A nanobody against a halobacterial output domain

A binder at this site had to cover a largely nonpolar patch, formed by a helix and a neighboring strand, while accommodating acidic residues at its rim. The target was a halobacterial output domain-containing protein from unclassified Halobacteriales, possibly represented by just one domain. All structures and outcomes here were computed rather than measured, and real binding may differ.

Target sequence: MESVPGRIVGRIVNEVARETGRDPVALPPLYEIVDPDALSVVVETLDNGTVAFRYAECEVALQSGEGIDVRPVDQSGDERTGASEHLE

Starting nanobody: QVQLQESGGGLVQSGGSLRLSCAASRNINTLFLVGWYRQAPGNQRELVASILRAGVVAYVDSVKGRFTISRDIAENTVYLQMNSLNPEDTAVYYCKGMARRGGETYEYWGKGTQVTVSS

A model of the two together, with the target as the first chain:
């Protein structure tokens, strides 16, 4: 049986790599952002639904039973800065 | 091991709002997936919305923009805010949680809460 989580992960990483012009191996590990098993359960269970999240400075949207849509996010991509208290 | 208890259901007029709560008996962060399902009479139970451990959310298209799933870790509770309700949302709503232990996946279900939307 093909691993649905592995196929979804690979498709997301490849699409983000293509969108950002980066080597797939240079992207952050997807599993640090979303649990692949959980993602697979949701994608396989939803009847006409959407999962969306940010990954590697892109907005990733998965439509159940359809393709994967990846768009760049117009944000600085500063992930760690609790930000609001620093006026910089 | 984990018990889930839904509340917040009831009777509401079309266009109205309800907030469902799913309280967990243990730290809700141990659930890598929490979802709201619904079942209308004569139908199969269907997934409505889910929230993953990292806060990633998913919705069936028929509720997107109207329903919002959220999690309050301090209260060990997942919520489903339901706005702009219509009669087709009438169903028993169930909370489901999934946990992983030793490579095995475990499912936990609440007993359900009735939502009835009158036209």
């Amino acid at each position: 049986m093909e691993s649905v989580p592995g196929r979804i992960v690979g498709r997301i990483v490849n699409e983000v790599a293509r969108e950002t012009g980066r080597d797939p191996v240079a992207l952050p590990p997807l599993y640090e952002i979303v649990d692949p098993d959980a993602l697979s359960v949701v994608v396989e269970t939803l009847d006409n639904g959407t999962v969306a999240f940010r990954y590697a400075e892109c907005e990733v949207a998965l439509q159940s039973g359809e393709g994967i849509d990846v768009r760049p996010v117009d944000q600085s991509g500063d992930e760690r800065t609790g930000a609001s208290e620093h006026l910089e | 091991q984990v018990q889930l208890q839904e509340s917040g259901g009831g009777l509401v007029q079309s266009g109205g709002s309800l907030r469902l709560s799913c309280a967990a008996s243990r730290n809700i962060n141990t659930l890598f997936l929490v979802g709201w399902y619904r079942q209308a009479p004569g139908n199969q139970r269907e997934l409505v919305a889910s929230i993953l451990r990292a806060g990633v959310v998913a919705y069936v298209d028929s509720v997107k923009g109207r329903f919002t799933i959220s999690r309050d870790i301090a209260e060990n509770t997942v919520y489903l805010q339901m706005n702009s309700l219509n009669p087709e949302d009438t169903a028993v709503y169930y909370c489901k949680g999934m946990a992983r232990r030793g490579g095995e996946t475990y499912e936990y279900w609440g007993k359900g809460t009735q939502v009835t939307v009158s036209s």

Residues are numbered sequentially along each chain, without an antibody numbering scheme. Initially, binder F32 and L33 in CDR1, L52 in CDR2, M98 in CDR3 and framework Y37 and L47 covered the target helix. CDR2 also ran along the target strand, while binder R100 formed salt bridges with target D35 and D37. Each variant was made from the best design so far, called the baseline.

Given Y59->I in CDR2, the model expected diminished binding. Isoleucine preserved the backbone hydrogen bond to target T50, but binder Y37 and L47 lost contact with target T45, while binder L52 gained target V42. The tyrosine side chain may have helped position the neighboring framework. The baseline stood.

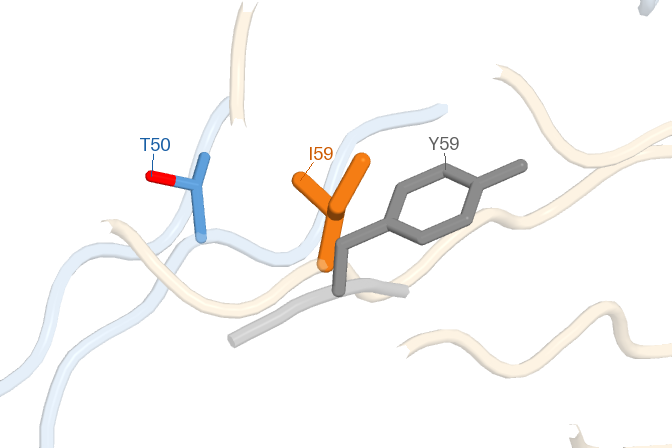
Y59->I beside target T50, with the old side chain gray, the new one orange and target residues blue. Here and below, any dashes link polar atoms that lie close in one sampled model; the text follows the consensus of the predictions, so the two can differ.

Next to the baseline, the variant with L33->I and Y59->I was predicted to bind worse. Binder I33 covered target A38, V41 and V42 as leucine had, the backbone bond to target T50 persisted, and binder A58 reached target L46. These contacts did not explain the decline, though Y59->I had already been unfavorable alone.

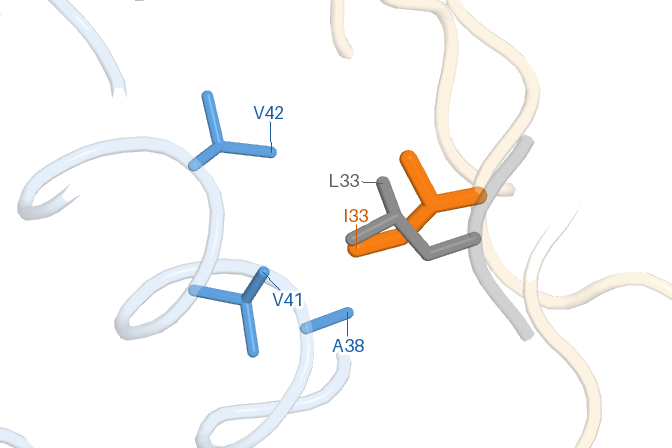
L33->I with target A38, V41 and V42.

F32->D and Y59->I were evaluated together, and the predicted effect was strongly unfavorable. Binder F32 had rested against target A38, but the variant could not be placed reliably, so its contacts were unknown. The individual effect of the aspartate could not be read from this pair.

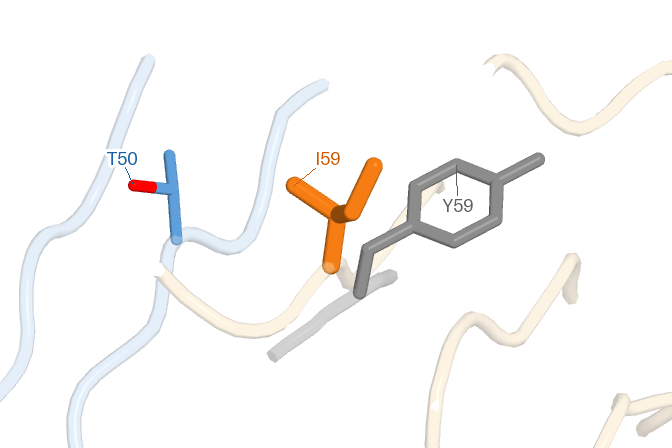
Y59->I near target T50.

Modeled together, L33->I and A58->G appeared to enhance binding. Binder I33 retained the contacts with target A38, V41 and V42. Glycine gave up alanine's packing against target V51, only grazing that residue, L46 and T50, while binder S50 gained contact with target V42. Removing a methyl group may have let CDR2 settle against the helix, although neither edit could be credited separately. Both entered the baseline.

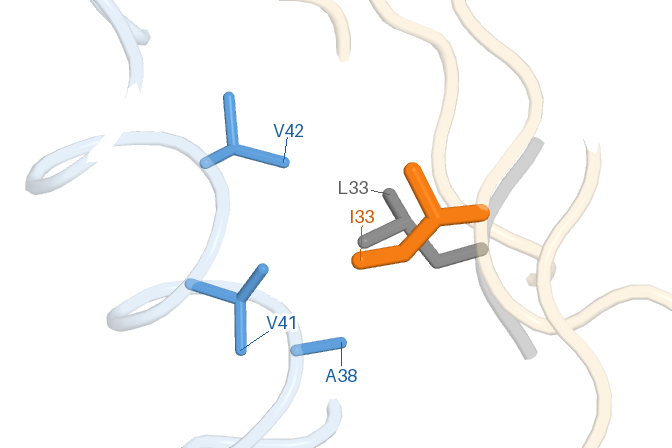
L33->I against target A38, V41 and V42.

With S50->G and G58->R in CDR2, the predicted grip was far looser than before, and no dependable arrangement emerged. The pair removed the serine touching target V42 and put a long, charged side chain where glycine had skirted target L46, T50 and V51. Crowding in that mostly nonpolar space was a plausible cause.

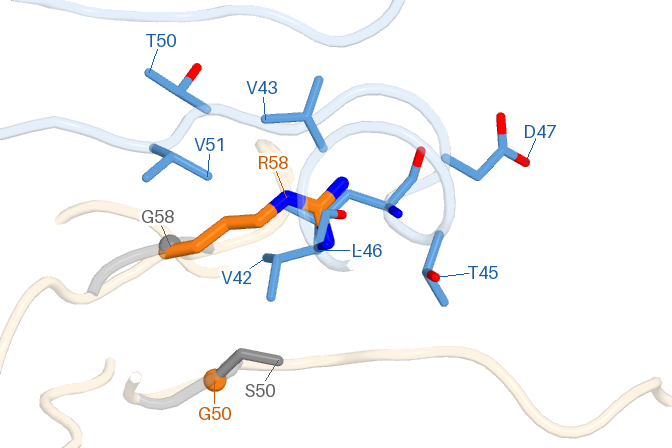
G58->R and S50->G overlaid on the earlier pose, with target V42, T45, L46, T50 and V51.

Given L52->I and V56->F, the model expected greatly diminished binding. Binder L52 had touched target A38, and binder V56 had lain against target V34 and F53. The variant's placement was uncertain. Although both replacements were hydrophobic, altered branching or added bulk may have spoiled the fit.

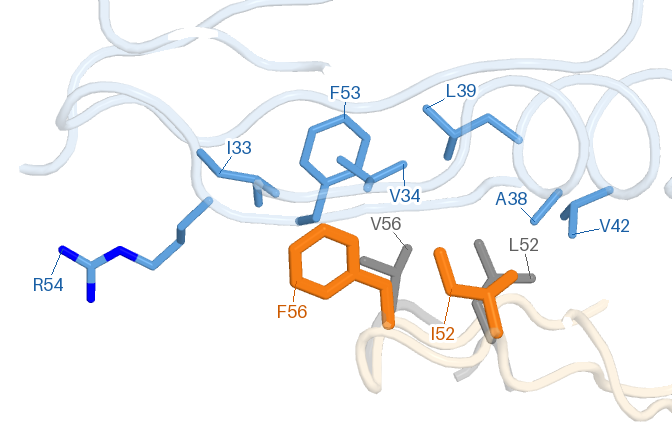
V56->F and L52->I with target V34, A38, L39, V42 and F53.

The variant carrying L52->F and R100->M was predicted to bind far worse than the baseline, and its position was unresolved. It set a large ring where leucine had met target A38 and removed the charge that had paired with target D35. Either poor fit or the missing salt bridge could have been responsible.

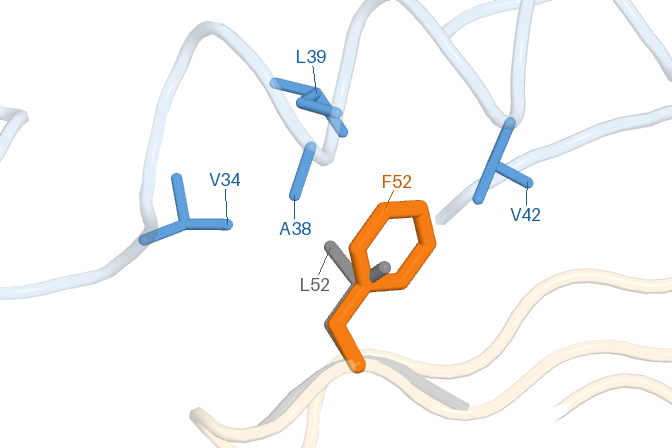
L52->F superimposed on the earlier pose, with target V34, A38, L39 and V42.

F32->D was evaluated alone, and the computed verdict was favorable. Aspartate surrendered the ring's contact with target A38 and lay near the like charge of target D35, while binder R100 gained packing against target D37. The arginine's new contact may have compensated, but the contacts did not readily explain an improvement. The edit was carried forward; its earlier poor showing had come with Y59->I and on a different baseline.

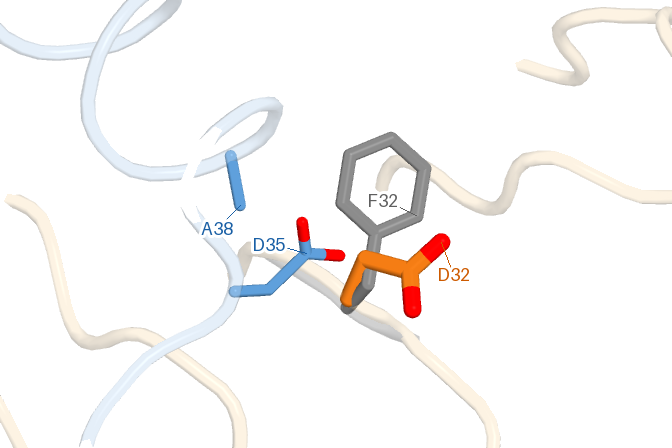
F32->D with target D35 and A38.

When Y59->R was modeled, it appeared to impair binding severely. The backbone hydrogen bond to target T50 survived, but the nanobody shifted and binder V57 lost its backbone bond to target A52. As with isoleucine, the damage appeared elsewhere, suggesting that tyrosine helped maintain the alignment of the interface.

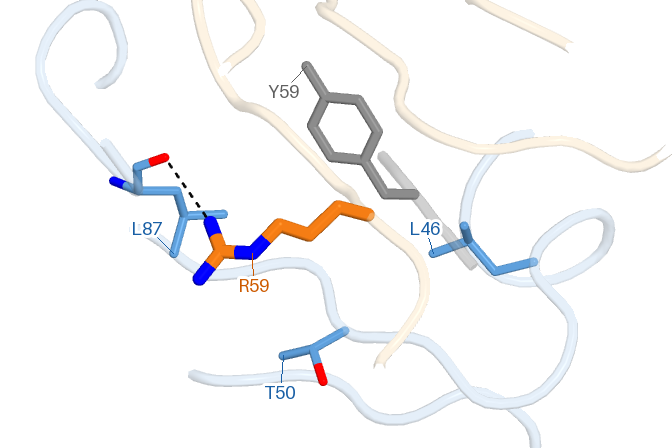
Y59->R with target L46, T50 and L87.

The expected grip of the variant with A54->V and V56->A in CDR2 was looser than before. Binder V54 packed against target I33 and V34, which alanine had only brushed. However, binder A56 kept only target F53, losing V34, and binder D61 lost a hydrogen bond to target T50. Moving nonpolar bulk along the loop apparently failed to repay those losses.

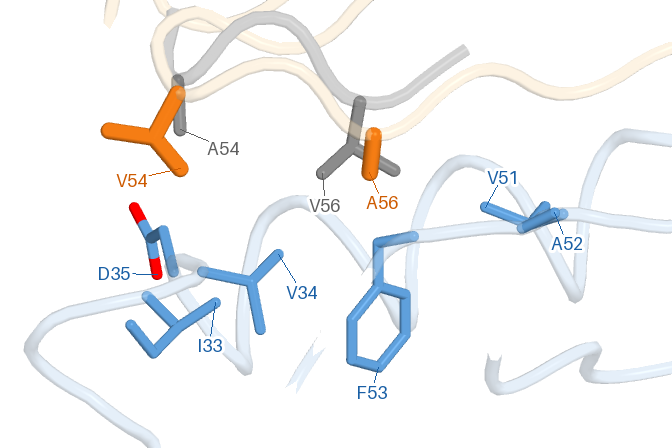
V56->A and A54->V with target I33, V34 and F53.

Given L52->G and Y59->R, the model expected much weaker binding and found no convincing placement. Glycine removed a side chain that by then spanned target A38, L39 and V42, probably leaving a gap. Because Y59->R was severely unfavorable alone, the cost of that removal remained unknown.

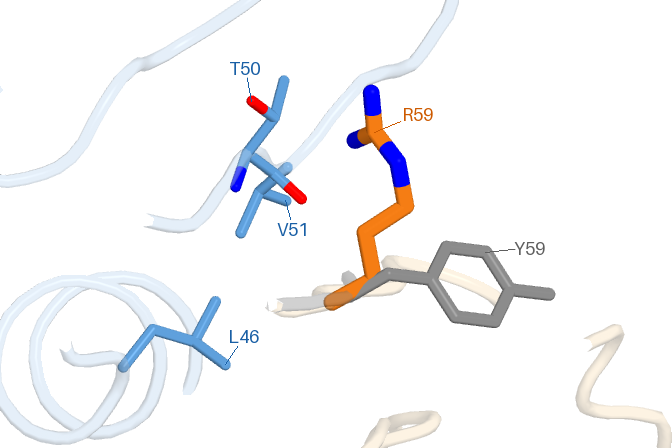
Y59->R laid onto the earlier pose, with target L46, T50 and V51.

Next to the baseline, the M98->E variant was predicted to bind about equally well. Methionine in this baseline made only glancing contact with target V41, and glutamate did the same. This CDR3 position seemed peripheral enough to tolerate a charge, but the edit was not retained.

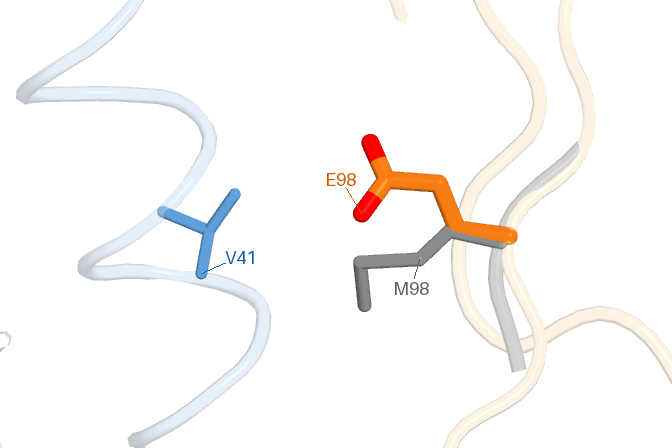
M98->E beside target V41.

The pair I33->A and Y59->R received a strongly unfavorable prediction, with no trustworthy geometry. Alanine shortened the side chain covering target A38, V41 and V42, which would ordinarily sacrifice hydrophobic burial. Here again, the arginine could have accounted for the outcome by itself.

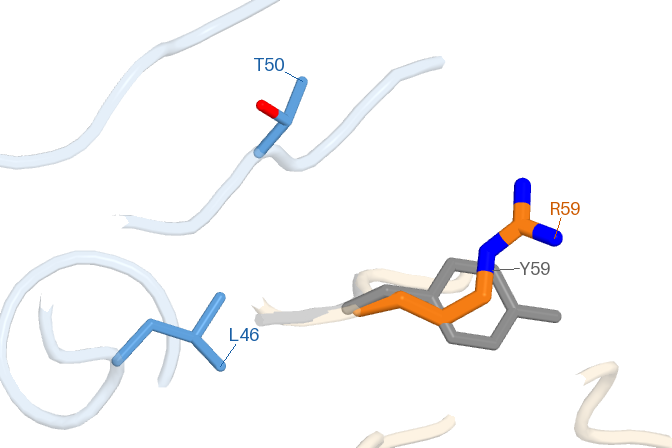
Y59->R overlaid on the earlier pose, with target L46 and T50.

Modeled jointly, I33->V and L52->S appeared to impair binding greatly, leaving the nanobody's location in doubt. The original side chains had shared target A38 and V42, with binder I33 also reaching V41 and binder L52 reaching L39. Shrinking both, and making one polar, probably left the helix poorly covered.

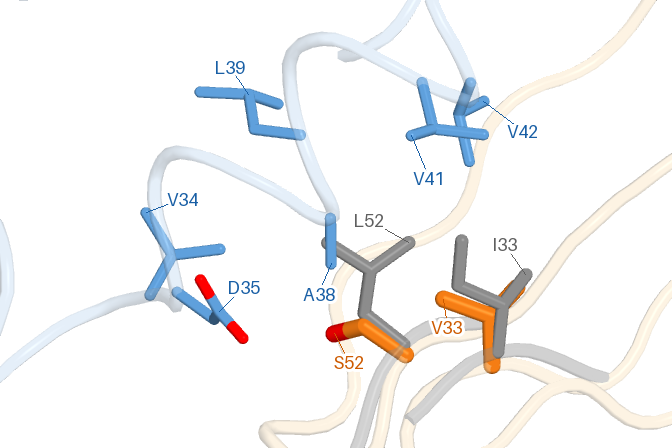
L52->S and I33->V placed on the earlier pose, with target A38, L39, V41 and V42.

With L52->I and V56->G, the computed grip was far looser than before, and the orientation was unreliable. Glycine removed the side chain touching target V34 and F53, while isoleucine reshaped the one facing the helix. L52->I had now fared badly with both a larger and a smaller residue at binder position 56, which cast suspicion on it without isolating its effect.

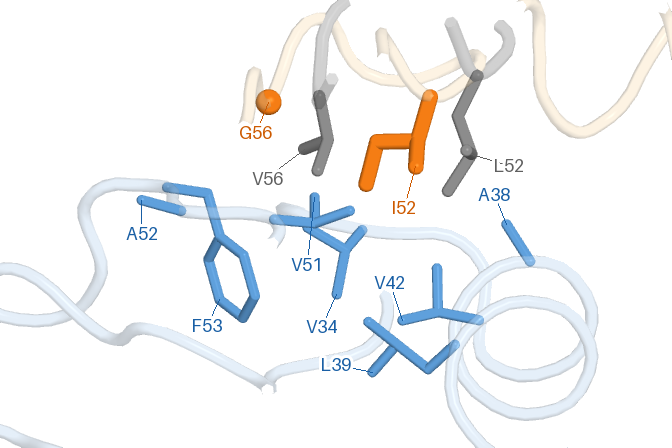
L52->I and V56->G with target V34, A38, L39, V42 and F53.

Given D32->L and V57->S, the model expected sharply diminished binding and could not settle on a complex. Leucine removed the like charge near target D35, while serine could in principle have kept the backbone bond to target A52. The old contacts offered little explanation, although losing valine, a good strand former, may have loosened CDR2.

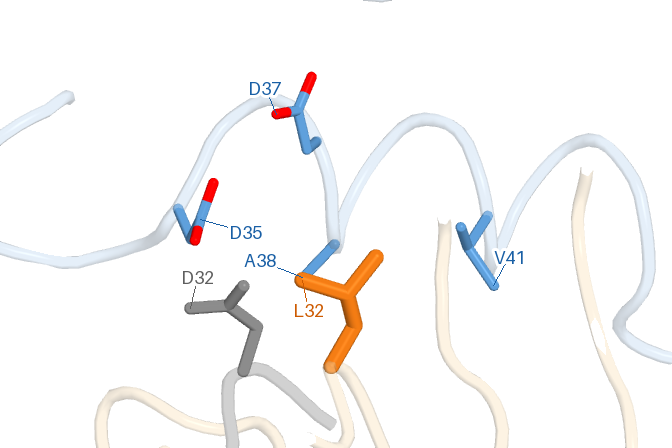
D32->L with target D35, D37, A38 and V41.

Relative to the baseline, the variant with S50->P and A54->S was predicted to bind better. Binder P50 met target V42 as serine had, and binder S54 remained only lightly in touch with target I33 and V34. The contacts therefore did not explain the gain. Proline may have stiffened CDR2 or better suited the nonpolar valine, but the edits were not separated. Both were kept.

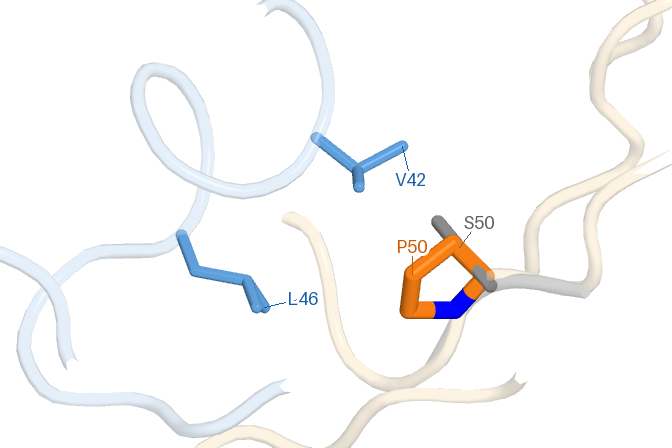
S50->P with target V42 and L46.

That variant was the best overall. It carried F32->D, L33->I, S50->P, A54->S and A58->G, had a confidently modeled interface, and was predicted to bind far better than the starting nanobody.

Final nanobody: QVQLQESGGGLVQSGGSLRLSCAASRNINTLDIVGWYRQAPGNQRELVAPILRSGVVGYVDSVKGRFTISRDIAENTVYLQMNSLNPEDTAVYYCKGMARRGGETYEYWGKGTQVTVSS

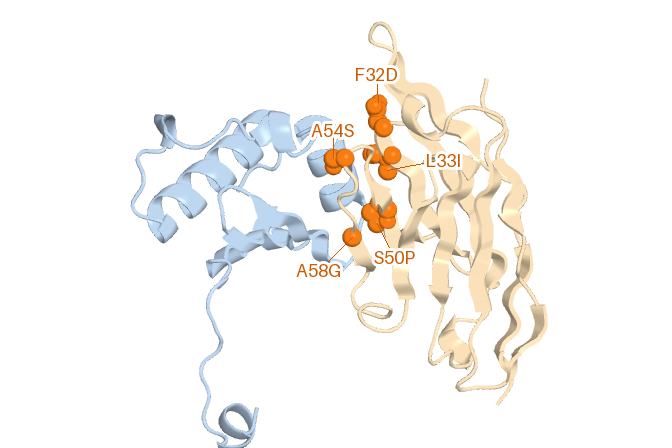
The final complex, with the target pale blue, the binder pale orange and side chains that differ from the start as orange spheres.

The predictions favored nonpolar coverage of the target helix: binder I33 over A38, V41 and V42, binder L52 over A38, L39 and V42, binder P50 against V42, and binder L47 against T45 and L46. Medium-sized V56 suited target V34 and F53. Along the target strand and adjoining loop, they favored backbone hydrogen bonds from binder Y59 to T50 and binder D61 to N48, with tyrosine retained at 59 and glycine at 58. At the acidic rim, the best design paired binder R100 with target D37 and accepted aspartate at binder position 32 despite nearby target D35.

The clearest edits to avoid were isoleucine and arginine at binder position 59. The predictions also disfavored every variant that replaced binder L52, V56, V57 or R100, shortened I33, or put arginine at 58, though each of those edits was seen only in combination.